# An antibody Fv against an RNA helicase

The antibody covers a largely acidic surface of an RNA helicase, made up of a helix, a connecting loop, and two short strands joined by a turn. Every structure and binding effect described here is computed, not measured.

Target sequence: MKLQQTIQWVLDKLKSEGCLYQDDVVDYLVKNKIDEHLKENADGNLVLHTSVINAFRKVTEHTIVWVKPERYWRYRVPEDEPGREARG

Starting design: VH: QVQLVQSGAEVKKPGSSVKVSCKASGGNLRFLVFSWVRQAPGQGLEYLGWISLDDGETKYNEKFKGRVTITADKSTSTAYMELSSLRSEDTAVYYCARSVGSSLFRNRPVYWGQGTMVTVSS VL: DVVMTQSPLSLPVTLGQPASISCRSSQSLLHSNGDNYLYWFQQRPGQSPRRLIYKASNRSSGVPDRFSGSGSGTDFTLKISRVEAEDVGVYYCMQSLEFPVTFGQGTKLEIK

Antibody residues are marked HC (heavy chain) or LC (light chain) and numbered sequentially along each chain; unmarked residues belong to the target. Each mutant is made from the incumbent, the best design so far, and replaces it only if predicted to bind better.

## Around the target's turn

HC R98, in CDR-H3, hydrogen-bonds to N45 and the G44 backbone. Does HC R98H favour or disfavour binding?

It is predicted to do neither. Histidine makes no lasting contact, while HC F31 gains packing against D23. The arginine's bonds appear dispensable.

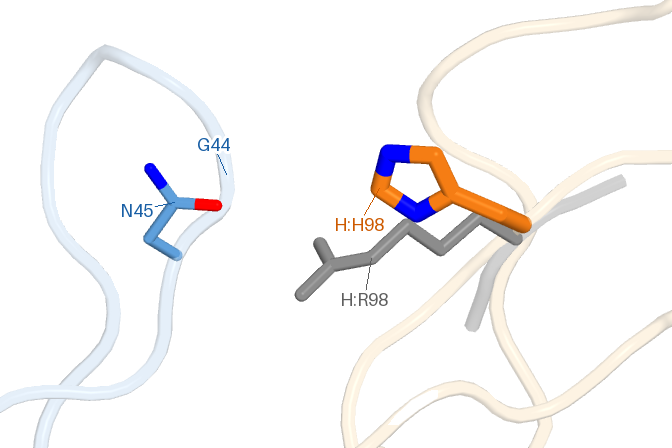
HC R98H near G44 and N45, with the old side chain gray, the new one orange and target residues blue. The close-ups each come from a single predicted structure, whose polar contacts are dashed; the text counts only contacts that most of the models share.

LC S60, in CDR-L2, only grazes A42. Is LC S60Y a good or bad idea for binding?

Neither, really: predicted binding holds steady. Tyrosine hydrogen-bonds to E40 and packs against E40 and G44. Losses elsewhere, including the salt bridge from LC R51 to E40, may cancel that gain.

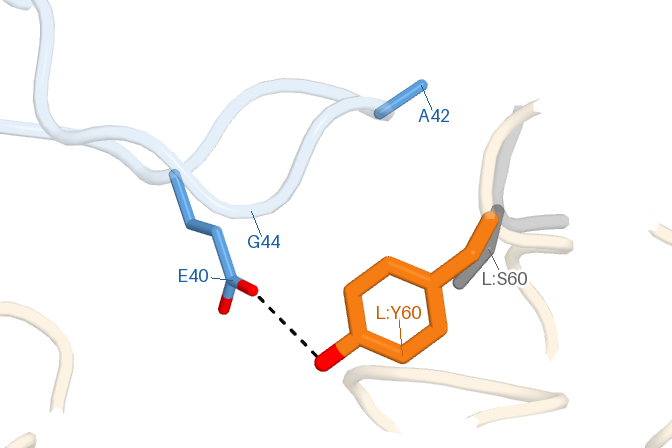
LC S60Y beside E40, A42 and G44.

The framework residue LC Y54 lies against E40 and A42 and hydrogen-bonds to the A42 backbone. Which binds more tightly, LC Y54M or the incumbent?

The incumbent, by prediction. The mutant cannot be placed reliably, but methionine lacks both ring and hydroxyl, which probably help hold the turn.

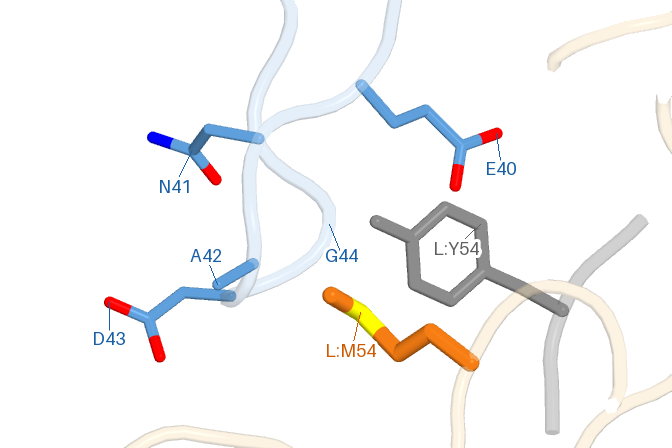
LC Y54M with target residues E40 through G44.

## CDR-H3 and its neighbours

HC R106 has no stable contact with the target. Does HC R106L strengthen binding?

No, computed binding stays about the same. Leucine also makes no steady contact, though HC F31 picks up D23. This charge seems to contribute little.

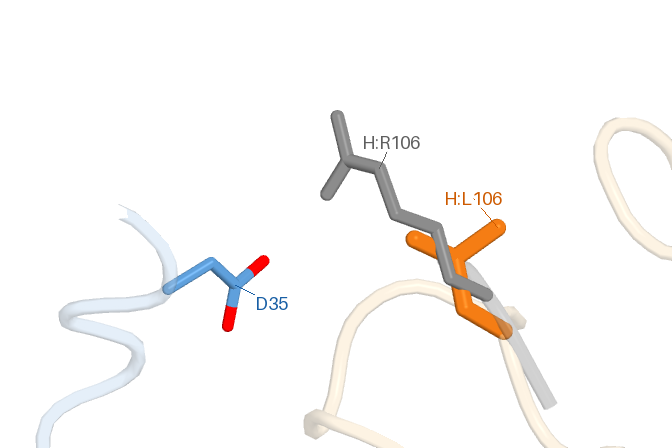
HC R106L shown with D35.

HC G101 brushes L46, HC V110 brushes E40 and G44, and LC S60 grazes A42. Does HC G101W + HC V110N + LC S60I favour or disfavour binding?

It disfavours binding in the model, and no dependable pose emerges. Tryptophan may crowd a space suited to glycine, but the substitutions cannot be judged separately.

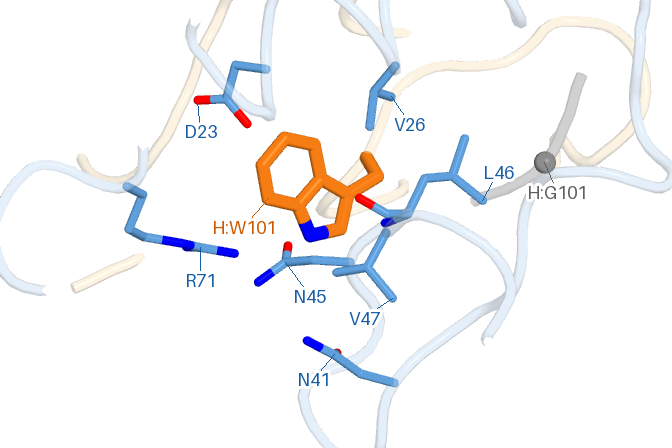
HC G101W, laid onto the earlier design's pose, near D23, V26, N45 and L46.

HC S102 hydrogen-bonds to D35, in the target's connecting loop. Good idea or bad idea: HC S102K?

Bad idea; predicted binding drops. The new contacts are uncertain. Although lysine complements aspartate in charge, this spot may need a short side chain.

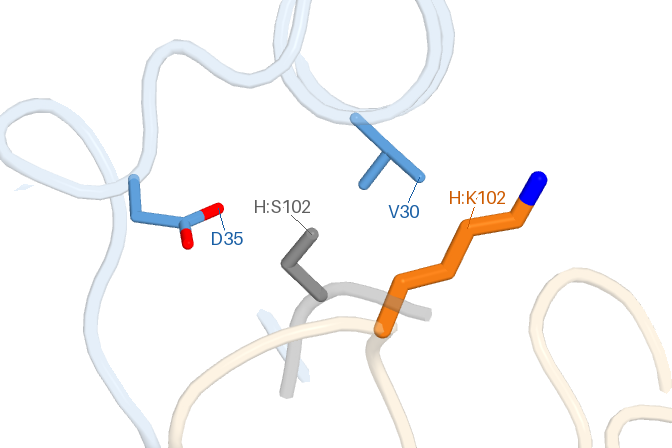
HC S102K near V30 and D35.

HC V100 rests against E40, G44 and L46. Between HC V100Q and the incumbent, which binds more tightly?

The mutant is predicted to, and it becomes the incumbent. Glutamine packs against N45 and L46 and hydrogen-bonds to the L46 backbone, while HC R98 releases G44 and N45. The amide probably helps by satisfying a backbone group on the strand, which valine's side chain cannot do.

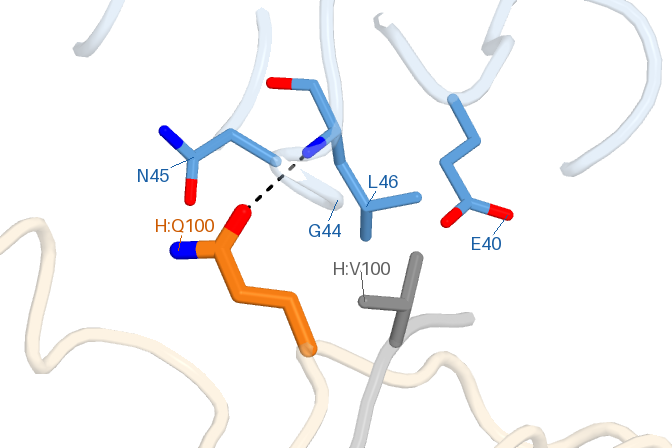
HC V100Q among E40, G44, N45 and L46.

## The target's loops

LC S61 packs against A42, hydrogen-bonds to its backbone through both main chain and side chain, and bonds to D43. Does LC S61N strengthen binding?

No, expected binding is much the same. Asparagine keeps the main-chain pairing and the D43 bond, trading the side-chain bond to A42 for packing against D43, apparently an even exchange.

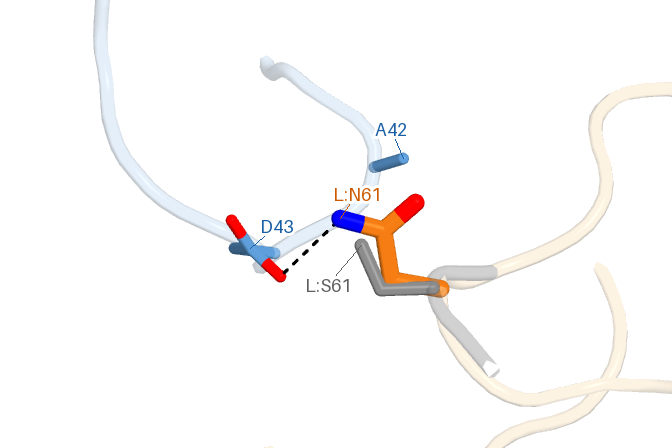
LC S61N beside A42 and D43.

HC S103 makes only glancing contact with K33 and D35. Does HC S103G favour or disfavour binding?

It favours binding in the prediction and is carried forward. Glycine merely skims D35, and HC R30 loses its bond to the D23 backbone, so the contacts do not explain the gain. Glycine may let CDR-H3 bend more comfortably.

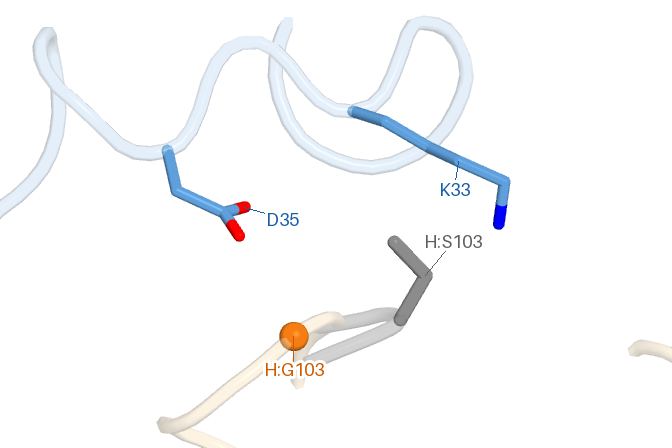
HC S103G near K33 and D35.

HC Y111 leans on D43 and hydrogen-bonds to its backbone. Is HC Y111H a good or bad idea?

Neither; modelled binding holds steady, and tyrosine stays. Histidine retains the backbone bond without the packing, suggesting that the packing matters little.

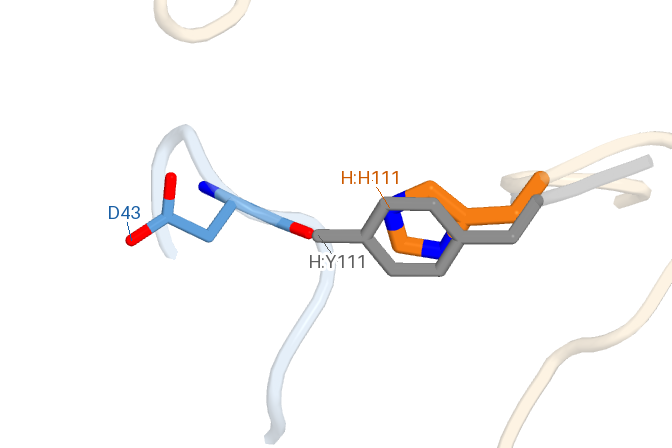
HC Y111H beside D43.

## From the helix to the turn

HC F31, in CDR-H1, covers D27, V30 and K31. HC F105 touches D35, L38, K39 and L46, while LC L97 has no steady contact. Which binds more tightly, HC F31H + HC F105L + LC L97V or the incumbent?

The mutant, by prediction, so all three substitutions are kept. HC H31 hydrogen-bonds to D27 while packing against D27 and V30, HC L105 retains K39 and L46, and LC V97 remains unengaged. Gains elsewhere include HC N28 bonding to D23 and HC S102 meeting V30. A polar ring plausibly suits the acidic helix, though no single substitution can take the credit.

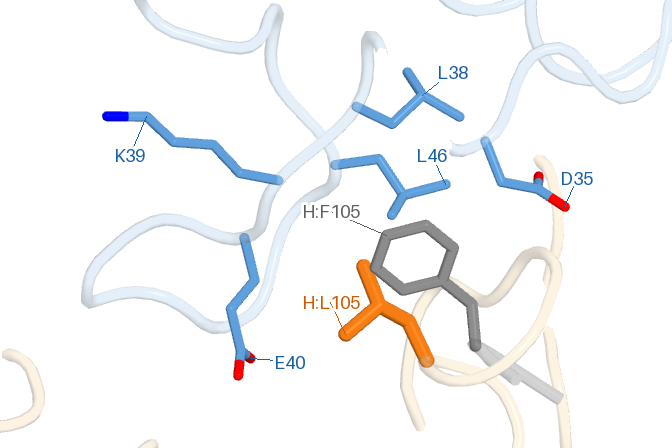
HC F105L among D35, L38, K39, E40 and L46.

HC D54 skims V30, LC Y39 skims E40, and LC S61 bonds to A42 and D43. Does HC D54I + LC Y39A + LC S61K strengthen binding?

No, predicted binding gets much weaker, even though HC I54 packs against V30 and LC K61 forms a salt bridge with D43. LC A39 loses touch with the target, LC Y54 leaves N41, and the serine's side-chain bond to A42 disappears. A poorer fit around the turn may outweigh the additions.

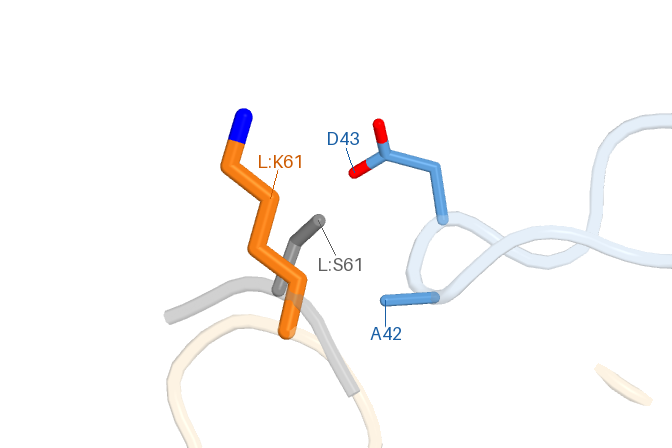
LC S61K beside A42 and D43.

## The strands and their surroundings

HC G103 grazes D35, and HC Y111 holds D43. HC R108 packs against E40, forms a salt bridge with it and bonds to the G44 backbone. Does HC G103S + HC R108Y + HC Y111K favour or disfavour binding?

It is computed to disfavour binding, and the pose shifts. HC S103 meets V30, HC Y108 offers E40 a neutral hydrogen bond, HC K111 disengages, and HC S102 loses V30 and D35. The missing salt bridge is one of several plausible causes.

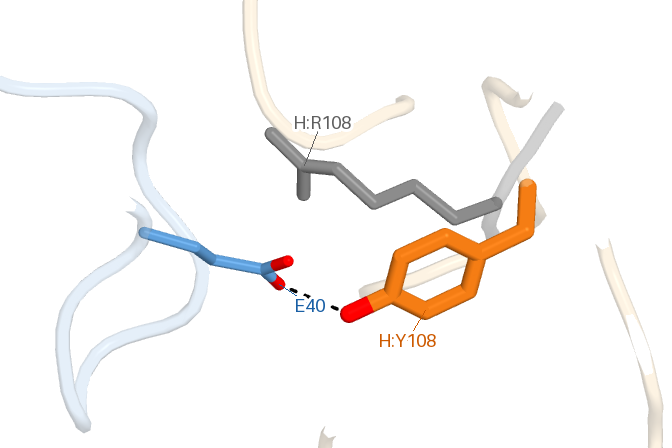
HC R108Y beside E40, with the old binder laid onto the new pose.

HC Q100 lies against N45 and L46 and bonds to the L46 backbone; LC L30 and LC A56 make no lasting contact. Is HC Q100P + LC L30V + LC A56G a good or bad idea?

A bad one: predicted binding drops sharply. Proline touches E40 and L46 but cannot donate a hydrogen bond, and the new LC residues remain unengaged. The lost backbone bond is a likely cause, though indirect LC effects are possible.

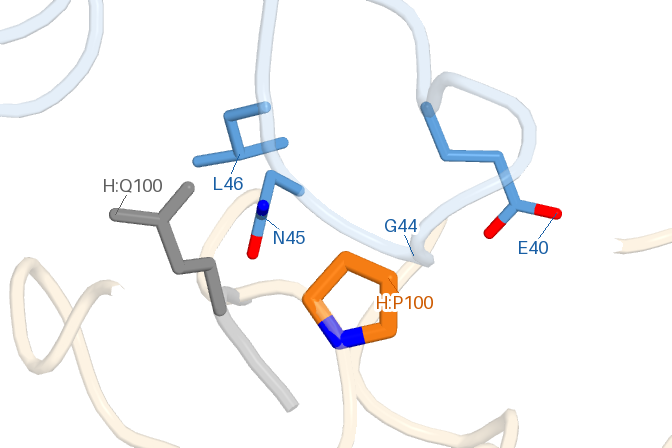
HC Q100P among E40, G44, N45 and L46.

HC Q100F replaces that same glutamine, bonded to L46, and changes nothing else. Which binds more tightly, mutant or incumbent?

The incumbent, by a wide predicted margin. Phenylalanine packs against G44, N45 and L46 without the backbone bond, and HC L105 loses L46. Hydrophobic bulk appears a poor replacement for the amide.

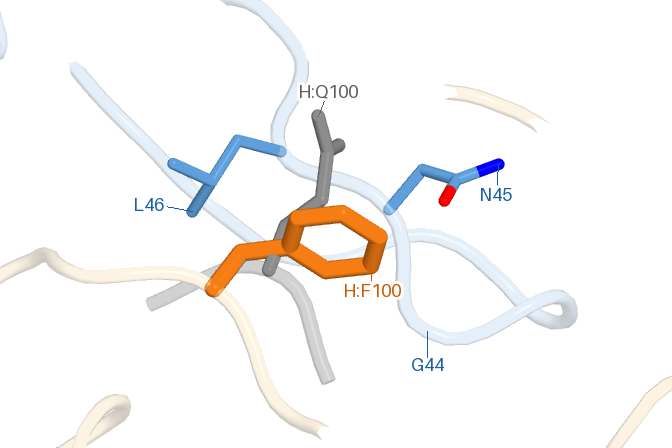
HC Q100F against G44, N45 and L46.

HC R108 holds E40 and G44, HC Y111 holds D43, and LC S61 holds A42 and D43. Does HC R108K + HC Y111K + LC S61R strengthen binding?

No, modelled binding is far weaker. HC K108 keeps the E40 salt bridge and LC R61 adds one to D43, which HC K111 scarcely reaches. Side-chain bonds to the backbone of A42, D43 and G44 vanish, suggesting that extra charge cannot replace them.

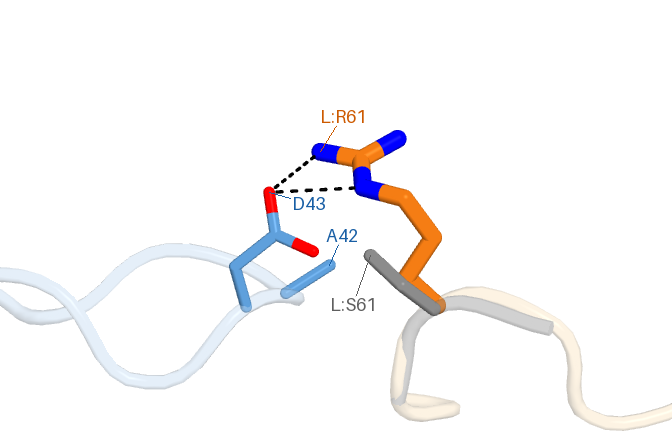
LC S61R beside A42 and D43.

HC G103 brushes D35 and LC Y39 brushes E40, while LC Y54 spans E40, N41 and A42. Does HC G103M + LC Y39R + LC Y54V favour or disfavour binding?

It is predicted to disfavour binding strongly, with no trustworthy pose to inspect. Losing LC Y54 was costly on its own and probably contributes here.

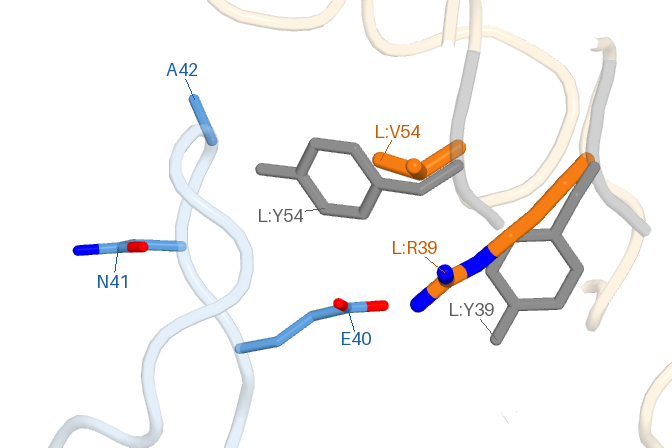
LC Y54V + LC Y39R, laid onto the earlier design's pose, near E40, N41 and A42.

HC R30 forms salt bridges with D24 and D27 and bonds to the D23 backbone. HC R108 holds E40 and G44, and LC S60 grazes A42. Good idea or bad idea: HC R30Y + HC R108K + LC S60G?

Bad idea; expected binding falls. HC K108 and LC G60 preserve their predecessors' contacts, but HC Y30 disengages and HC N28 loses D23. A looser hold on the acidic helix is the likeliest explanation, although this mutant does not isolate it.

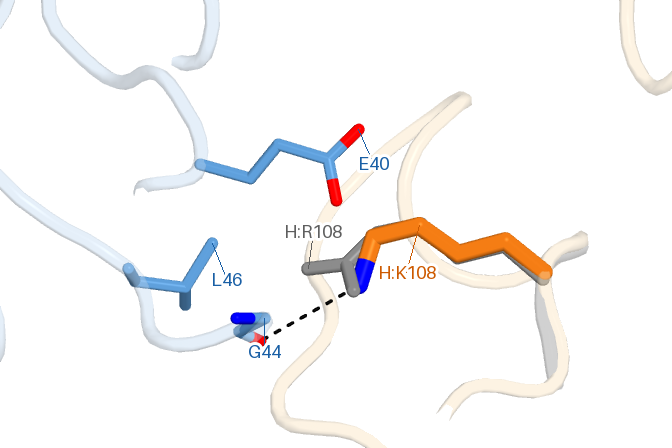
HC R108K near E40, G44 and L46.

## The whole interface

The best design carries HC F31H + HC V100Q + HC S103G + HC F105L + LC L97V. It is predicted to bind far better than the start, and its interface is modelled with moderate confidence.

Final design: VH: QVQLVQSGAEVKKPGSSVKVSCKASGGNLRHLVFSWVRQAPGQGLEYLGWISLDDGETKYNEKFKGRVTITADKSTSTAYMELSSLRSEDTAVYYCARSQGSGLLRNRPVYWGQGTMVTVSS VL: DVVMTQSPLSLPVTLGQPASISCRSSQSLLHSNGDNYLYWFQQRPGQSPRRLIYKASNRSSGVPDRFSGSGSGTDFTLKISRVEAEDVGVYYCMQSVEFPVTFGQGTKLEIK

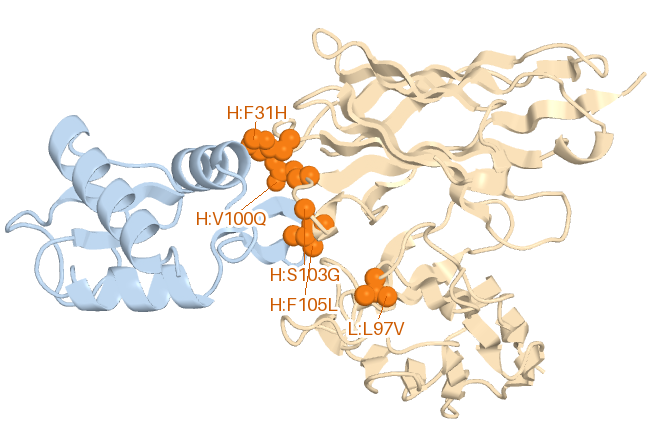
The final complex, with the target pale blue, the binder pale orange and side chains that differ from the start as orange spheres.

The predictions favour hydrogen bonds to the target's backbone, supported by well-placed charges. Along the strands, that means glutamine at HC 100 for L46 and arginine at HC 108 for E40 and G44. At the turn, they favour LC Y54, a small polar residue at LC 61 and a hydrogen-bonding ring at HC 111. Near D35, they prefer short HC S102 followed by flexible HC G103. The acidic helix is met by HC N28, HC R30 and HC H31, the last favoured as part of a set with HC L105 and LC V97.

They discourage hydrophobic side chains at HC 100, lysine at HC 102, removal of LC Y54, and combinations that trade bonds to the target's backbone for more positive charge.